An aspartate, lying where a hydrophobic strand gives way to a helix, marked the site on small ribosomal subunit protein bS16 (Terrabacteria group) against which a nanobody was varied. All structures and binding changes reported here were predicted by a computational model, not observed.

Target sequence: MAVRIRLKRFGAKKQPSYRFVVADSREARNGKYIEALGYYNPMTEPATIVVDAEKTREWIKNGALPTESVRMLLVRAGIWDQVKGGRREGSPAKAAEMAAPNATATEAGRPPEA

Starting nanobody, numbered sequentially along the chain: QVQLVESGGGLVQAGGSLRLSCAASGRTSSLVTMGWFRQAPGKEREFVAAILTYSGDTYYADSVKGRFTISRDNAKNTVYLQMNSLKPEDTAVYYCAAAKRVYLPPGRPEDYSYWGQGTQVTVSS

The predicted pose of the binder on its target:
């Protein structure tokens, strides 16, 4: 099971906005996600980028794989070098464990519907 | 936790220069943005400058561009504000601020979680 950090599109046609989300790679692009890490609005001038570096680093440390689009935005936000450093200690199996609902708290582990 | 301590404020004549320092201590590896704000009596806190701690990218308010320079010493977790060509209008309490999230553009005070006590800068004519 691979866990990805990817952009999930929101907003109207011609007015896109995006969230940085952690999701199982088997979920559809517009499907459910585990956790939101921030957002990107390309329509503002200058473009708006908000991202939680600590949470992003933790997911990457535990094996989550950012897409190329996410990586490029993390470089643009100036934190790619910080967050990528966690890859040395993580594995895909650990990120999958973090993503799985806890059997004793299944509803509590579910991310908000988007 | 993170603590911010400013230093370097004081009285200076118009046209002069002053360098402010902000030393960060505690869990400083979580800080991704550091910056300076200022507040004159009776006015709202105003953005001055910010630096992204890992990339080094800098941002300035229009009123200080070309006169002020923000920089960071990575080894010391210290941010500096070099203020040149000072004007009486620069008189204010200057506050150091820091954030754990990247917020671009970085000029809103509400996006910063940590604040110093401030240092007074007074520019006389």
């Amino acid at each position: 099971m691979a866990v990805r950090i990817r952009l999930k599109r929101f907003g109207a046609k011609k007015q896109p906005s995006y969230r940085f989300v952690v999701a199982d790679s088997r979920e559809a692009r517009n499907g459910k996600y585990i956790e939101a890490l921030g957002y990107y609005n390309p329509m503002t001038e200058p473009a708006t980028i908000v991202v939680d570096a600590e949470k992003t680093r933790e997911w990457i440390k535990n094996g989550a794989l950012p897409t190329e689009s996410v990586r490029m935005l993390l470089v643009r936000a100036g934190i790619w070098d910080q967050v990528k450093g966690g890859r040395r200690e993580g594995s895909p199996a650990k990120a999958a464990e973090m993503a799985a609902p806890n059997a004793t708290a299944t509803e509590a582990g579910r991310p908000p519907e988007a | 936790q993170v603590q911010l301590v400013e230093s370097g404020g004081g009285l200076v004549q118009a046209g002069g220069s002053l360098r402010l320092s902000c030393a960060a201590s505690g869990r400083t590896s979580s800080l991704v943005t550091m910056g300076w704000f200022r507040q004159a009596p009776g006015k709202e806190r105003e953005f001055v400058a910010a630096i992204l701690t890992y990339s080094g990218d800098t941002y300035y308010a229009d009123s200080v561009k070309g006169r002020f320079t923000i920089s960071r010493d990575n080894a010391k977790n210290t941010v500096y504000l070099q203020m040149n060509s000072l004007k009486p209008e620069d008189t204010a309490v200057y506050y150091c601020a820091a954030a754990k999230r990247v917020y671009l553009p970085p000029g809103r005070p509400e996006d910063y979680s940590y604040w110093g006590q401030g240092t007074q800068v007074t520019v006389s004519s």

Initially, CDR3 lay along the target strand, with binder Val102 and Leu104 forming backbone hydrogen bonds to target Val51 and Ile49. Binder Lys100 and Arg101 formed salt bridges with target Glu54 and Asp52, while CDR2 rested on target Gly78 and Gln82. Replacements always refer to the binder, and each variant was compared with its parent, the best design up to that point.

The first variant combined Val32Ile, Tyr54Leu, Tyr103Ile and Leu104Phe. The original residues had, respectively, grazed target Ala53, Ile79 and Gln82, packed on Gln82, covered Val50, and contacted Ile49 and Ala77. As modeled, the combination appeared to impair binding. No reliable pose emerged, and no single replacement could be blamed.

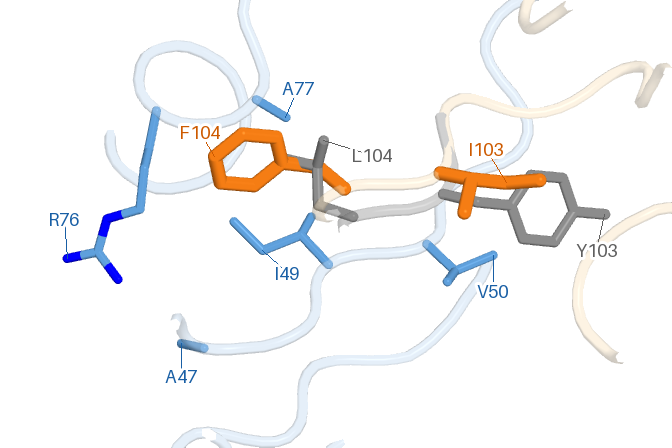
Leu104Phe and Tyr103Ile near target Ile49, Val50 and Ala77, with old side chains gray, new ones orange and target residues blue. Each close-up shows one of several predicted models, with close polar atoms joined by dashes; a bond that most other predictions lack is treated as absent in the text.

Val32Gln altered only the CDR1 valine that grazed target Ala53, Ile79 and Gln82. It seemed to help predicted binding greatly and was carried forward. The glutamine packed on target Asp52 and Ala53, hydrogen-bonding to the former and to the backbone of the latter. Binder Tyr54 gained a backbone hydrogen bond to target Gln82, while binder Arg101 lost its salt bridge and its packing on target Val51. A longer, polar side chain probably reached partners unavailable to valine.

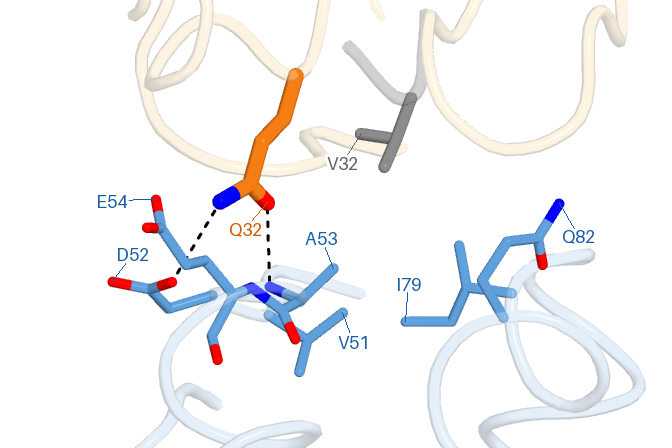
Val32Gln beside target Asp52, Ala53 and Gln82.

Ser29Gly, Ser55Ala, Arg101Asn and Tyr103Phe replaced two serines at the margins, near target Glu54 and Gly78, and two CDR3 residues packed on target Val50, the arginine also touching Asp52. Relative to the parent, affinity was predicted to fall sharply. The model could not place the binder confidently, leaving the cause unresolved.

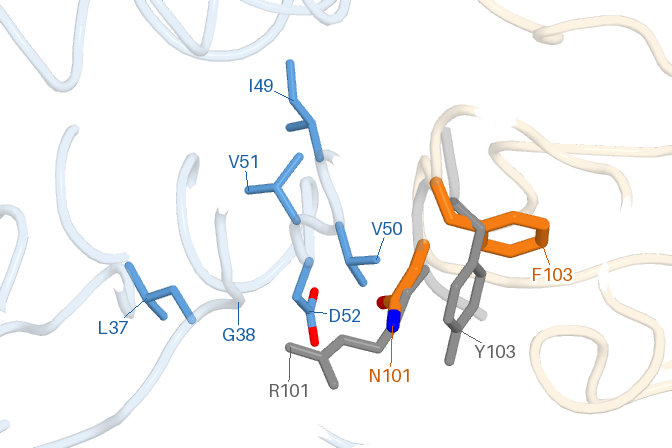
Arg101Asn and Tyr103Phe near target Val50 and Asp52.

Asp57Glu, Arg101Tyr, Tyr103Phe and Leu104Tyr changed a CDR2 residue skimming target Gly78 and three CDR3 residues lying on target Asp52, Val50 and Ala77. The upshot was a large deterioration in computed binding. Binder Tyr101 spanned target Val50 to Asp52, and binder Tyr104 added packing on target Ile49 and Arg76, but binder Tyr54 lost its hydrogen bond and binder Val102 its packing on target Val51. Broader aromatic contact may have disturbed the fit elsewhere.

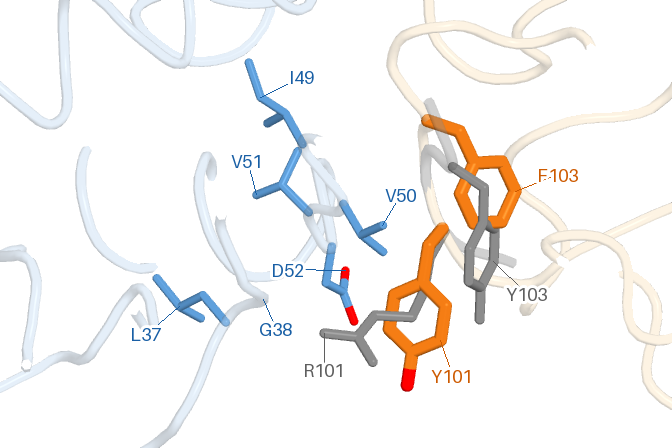
Arg101Tyr and Tyr103Phe beside target Val50, Val51 and Asp52.

Tyr103Asp removed the CDR3 ring that covered target Val50. In the model, it appeared to impair binding severely. No dependable pose was found, plausibly because a short, charged side chain is a poor partner for valine.

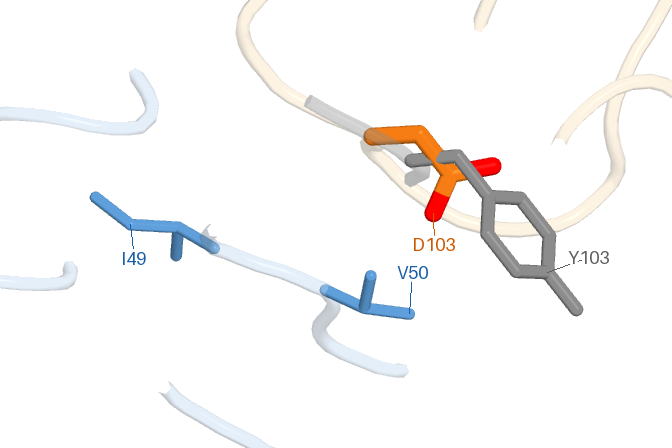
Tyr103Asp near target Ile49 and Val50.

Leu52Val, Tyr54Phe, Ser55Gly and Leu104Met involved three CDR2 residues around target Ala77, Gly78 and Gln82, and the CDR3 leucine packed on Ala77. Together they seemed to hurt predicted binding badly. The methionine preserved the leucine's contacts, while the phenylalanine spread onto target Ala53 and Glu54 but lacked the hydrogen bond to Gln82. That loss may have contributed, although no replacement was isolated.

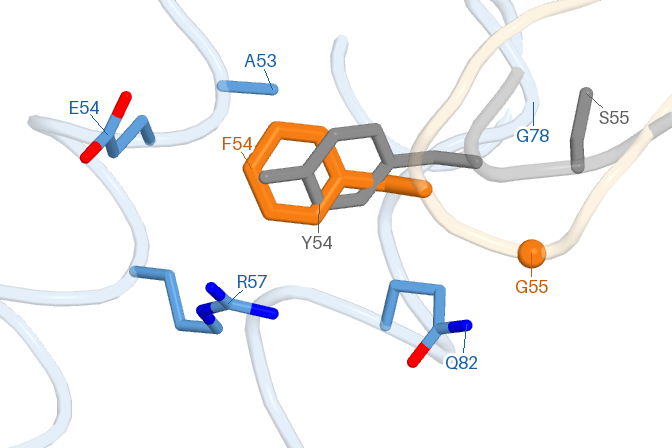
Tyr54Phe and Ser55Gly near target Ala53, Glu54, Gly78 and Gln82.

Ser30Gly, Ser55Val, Arg101Ile and Val102Leu replaced serines that brushed target Glu54 and Gly78, the arginine on target Val50 and Asp52, and the valine on target Val51. This variant was predicted to enhance affinity and became the parent. The pose shifted, with binder Val55 packing on target Gly78, Ile101 on target Asp52 and Leu102 on target Ile79, its backbone bond intact. Binder Gly30 made no lasting contact, and Gln32 traded its earlier hydrogen bonds for one to target Gln82. Better nonpolar packing may have been responsible.

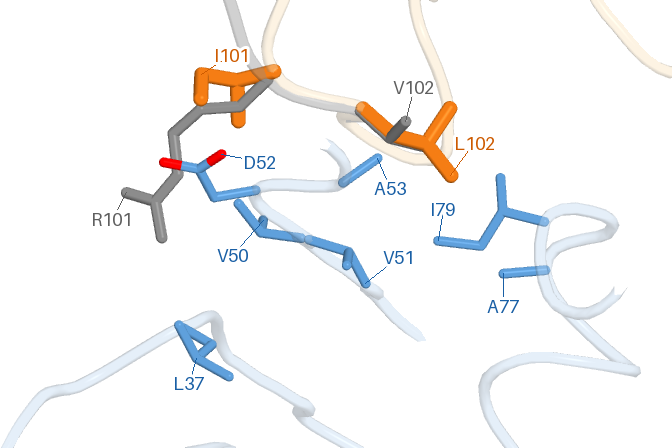
Arg101Ile and Val102Leu beside target Val51, Asp52 and Ile79.

Ile101Arg restored arginine in place of the isoleucine packed on target Asp52. The result was a steep decline in computed binding. No credible pose remained, despite the prospect of a salt bridge. Since earlier parents had accommodated arginine, the preference probably depended on the accompanying replacements and shifted pose.

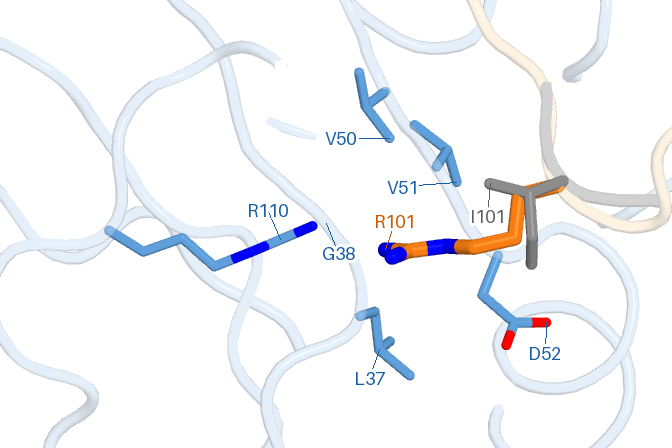
Ile101Arg near target Val50, Val51 and Asp52.

Leu52Phe enlarged a CDR2 residue in only slight contact with target Ala77. When modeled, it appeared to impair binding greatly. The binder had no well-defined placement, perhaps because the ring crowded the neighboring loops.

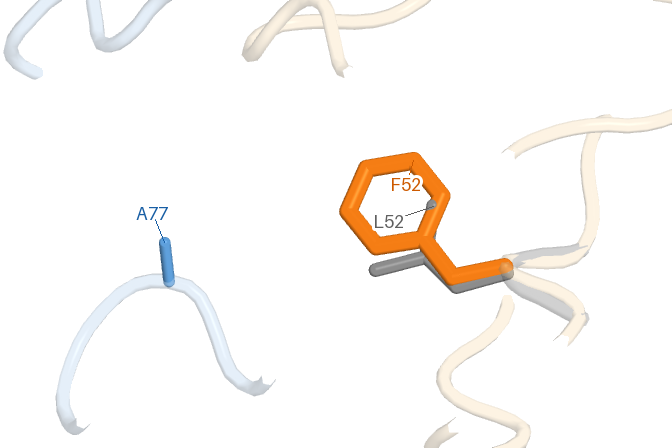
Leu52Phe, laid onto the parent's pose, near target Ala77.

Leu102Val shortened the residue that packed on target Ile79 and bonded to the Val51 backbone. The reversion seemed to hurt predicted binding. Both contacts persisted and so did not explain the loss, though leucine may have filled the space more fully.

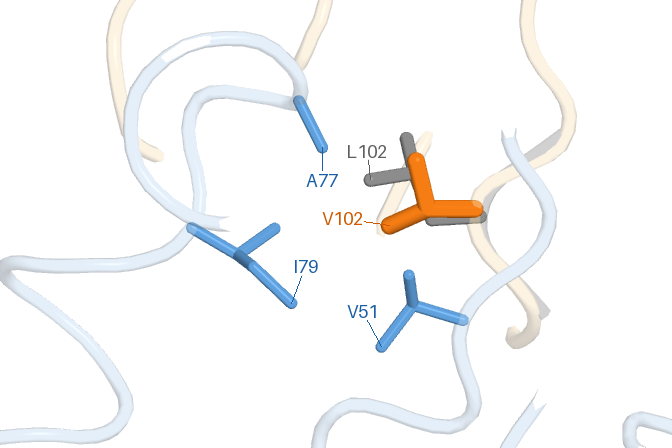
Leu102Val near target Val51, Ala77 and Ile79, with the parent laid onto the new pose.

Gln32Val, Leu52Asn, Val55Ser and Leu102Val altered residues touching target Gln82, Ala77, Gly78 and Ile79, respectively. Against the parent, the set was predicted to reduce affinity. Binder Asn52 gained a hydrogen bond to the target Ala77 backbone, but binder Val32 could not bond to target Gln82. The new bond apparently failed to offset the reversions.

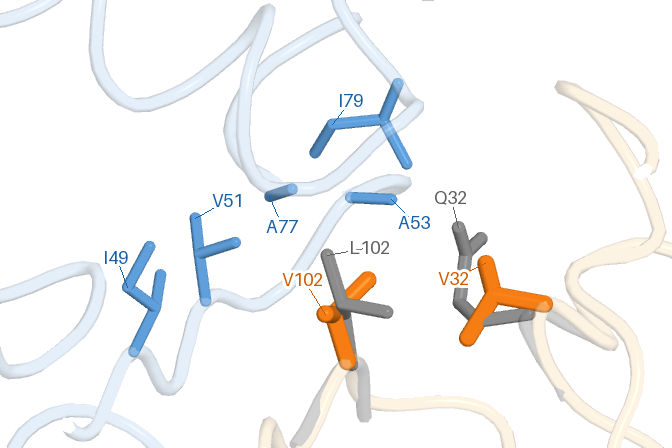
Leu102Val and Gln32Val near target Val51, Ala53 and Ile79, with the parent laid onto the new pose.

Tyr54Val removed the CDR2 ring lying against target Gln82. On balance, computed binding deteriorated. Valine still packed on that glutamine, but presumably offered less surface than tyrosine.

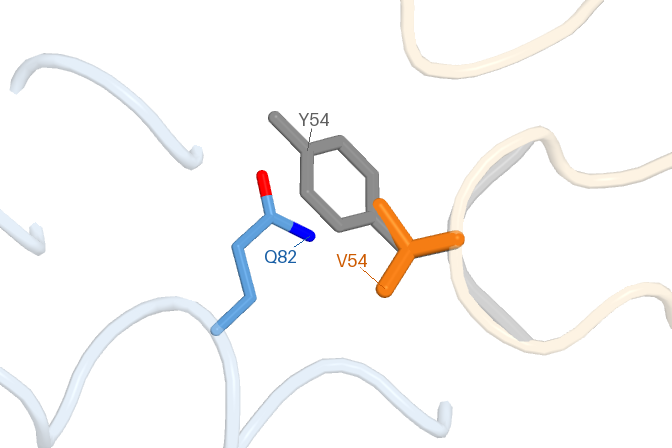
Tyr54Val beside target Gln82, with the parent laid onto the new pose.

Tyr54Leu placed a larger aliphatic residue at the same contact with target Gln82. The modeled replacement appeared to impair binding severely. Leucine only grazed target Gly78, Ile79 and Gln82, suggesting that hydrophobicity could not substitute for the ring's flat shape.

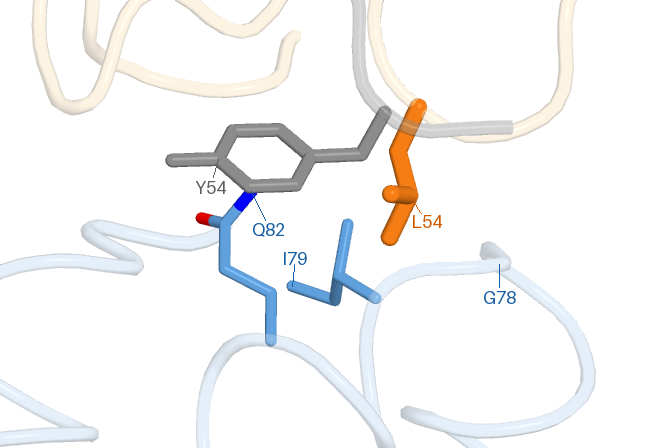
Tyr54Leu near target Gly78, Ile79 and Gln82.

Leu104Tyr changed the CDR3 leucine that bonded to the target Ile49 backbone and packed on Ala77. It seemed to hurt predicted binding greatly. No trustworthy pose resulted. Tyrosine had been accommodated in an earlier, also unfavorable combination, so an awkward fit was likelier than outright exclusion.

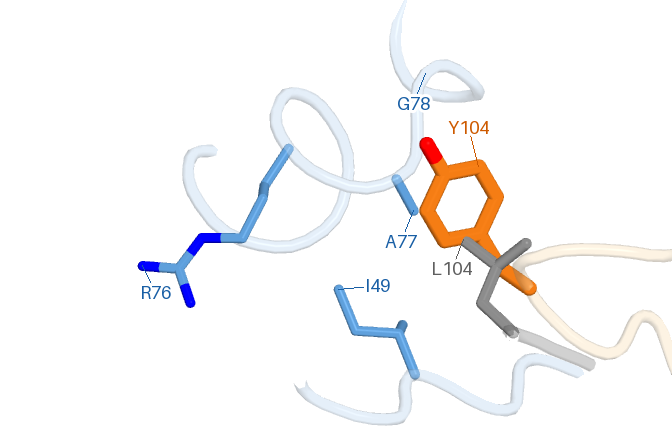
Leu104Tyr near target Ile49, Arg76 and Ala77.

Leu104Phe put a ring without the hydroxyl at that position between target Ile49 and Ala77. Compared with the parent, it was predicted to reduce affinity sharply. The pose was again uncertain, pointing to aromatic bulk rather than polarity as the difficulty.

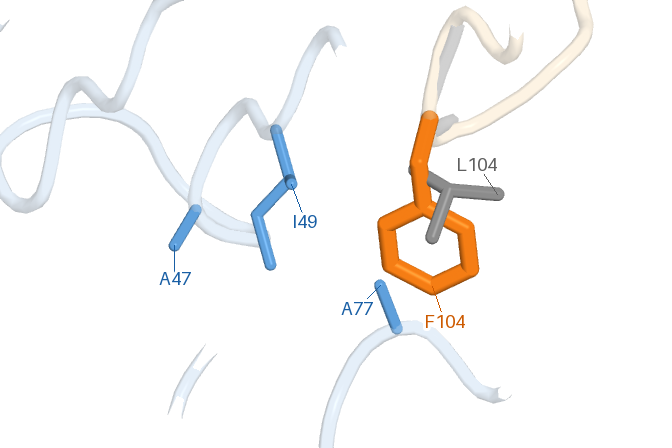
Leu104Phe, laid onto the parent's pose, near target Ile49 and Ala77.

Gln32Phe, Tyr54Lys, Leu102Ile and Pro105Arg replaced both partners of target Gln82 and the residues packed on target Ile79 and Pro46. The net effect was much poorer computed binding. Without a reliable pose, the loss could not be apportioned among these contacts.

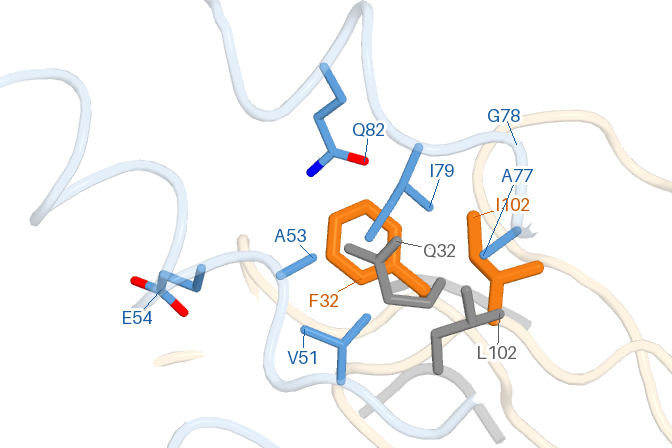
Leu102Ile and Gln32Phe near target Val51, Ala53, Ile79 and Gln82.

Tyr54Arg exchanged the ring on target Gln82 for a long, charged side chain. As modeled, it appeared to impair binding. Arginine kept the packing contact, but its flexibility may have made it a less effective cover.

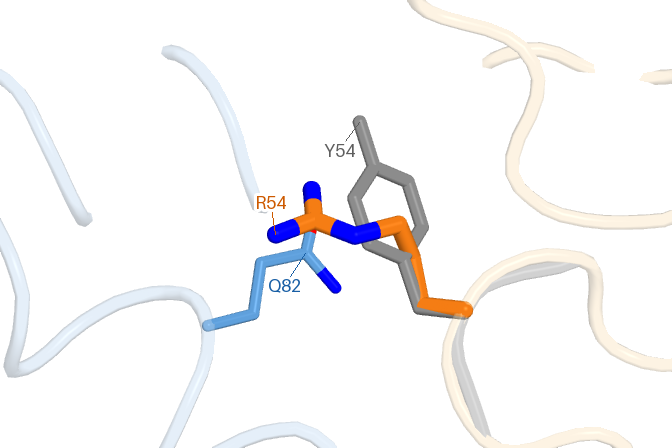
Tyr54Arg beside target Gln82, with the parent laid onto the new pose.

Asp57Arg reversed the charge of a CDR2 residue that had no persistent target contact. It seemed to help predicted binding and was retained. The arginine hydrogen-bonded to the backbone of target Arg76, probably because it supplied both the reach and the donor groups that aspartate lacked.

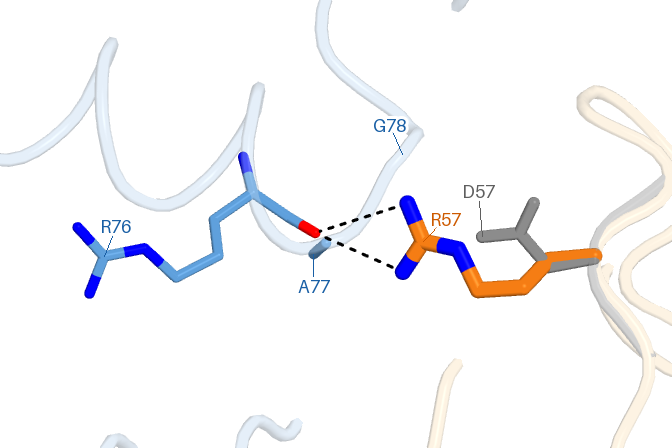
Asp57Arg near target Arg76, Ala77 and Gly78, with the parent laid onto the new pose.

The best design therefore carried Ser30Gly, Val32Gln, Ser55Val, Asp57Arg, Arg101Ile and Val102Leu. Its interface was modeled with confidence, and its predicted binding far exceeded that of the starting nanobody.

Final sequence: QVQLVESGGGLVQAGGSLRLSCAASGRTSGLQTMGWFRQAPGKEREFVAAILTYVGRTYYADSVKGRFTISRDNAKNTVYLQMNSLKPEDTAVYYCAAAKILYLPPGRPEDYSYWGQGTQVTVSS

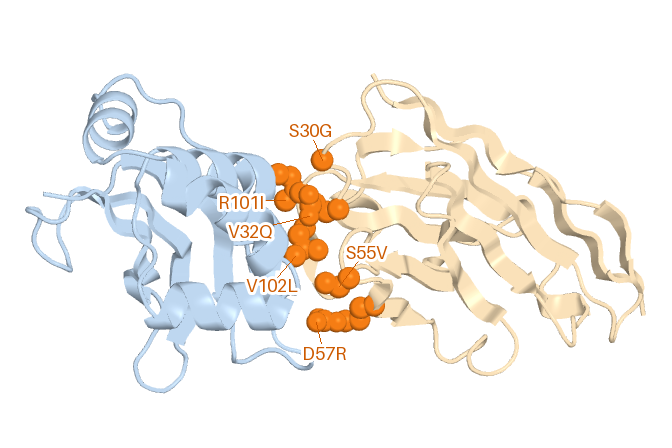
The final complex, with the target pale blue, the binder pale orange and side chains that differ from the start as orange spheres.

Overall, the predictions favored a CDR3 paired with the target strand through backbone hydrogen bonds from binder positions 102 and 104. Leucine suited both, packing on target Ile79 and on target Ile49 and Ala77, respectively. Around them, binder Ile101, Tyr103 and Pro105 covered target Asp52, Val50 and Pro46. Along the neighboring target helix, the model preferred glutamine at binder position 32 and tyrosine at 54, both engaging target Gln82, and a long hydrogen-bond donor at 57 for the target Arg76 backbone. Binder Val55 rested on target Gly78, though its contribution was never isolated. The predictions disfavored aromatic rings at binder positions 52 and 104, aspartate at 103, valine, leucine or arginine at 54 and, in the later pose, arginine at 101 or valine at 102.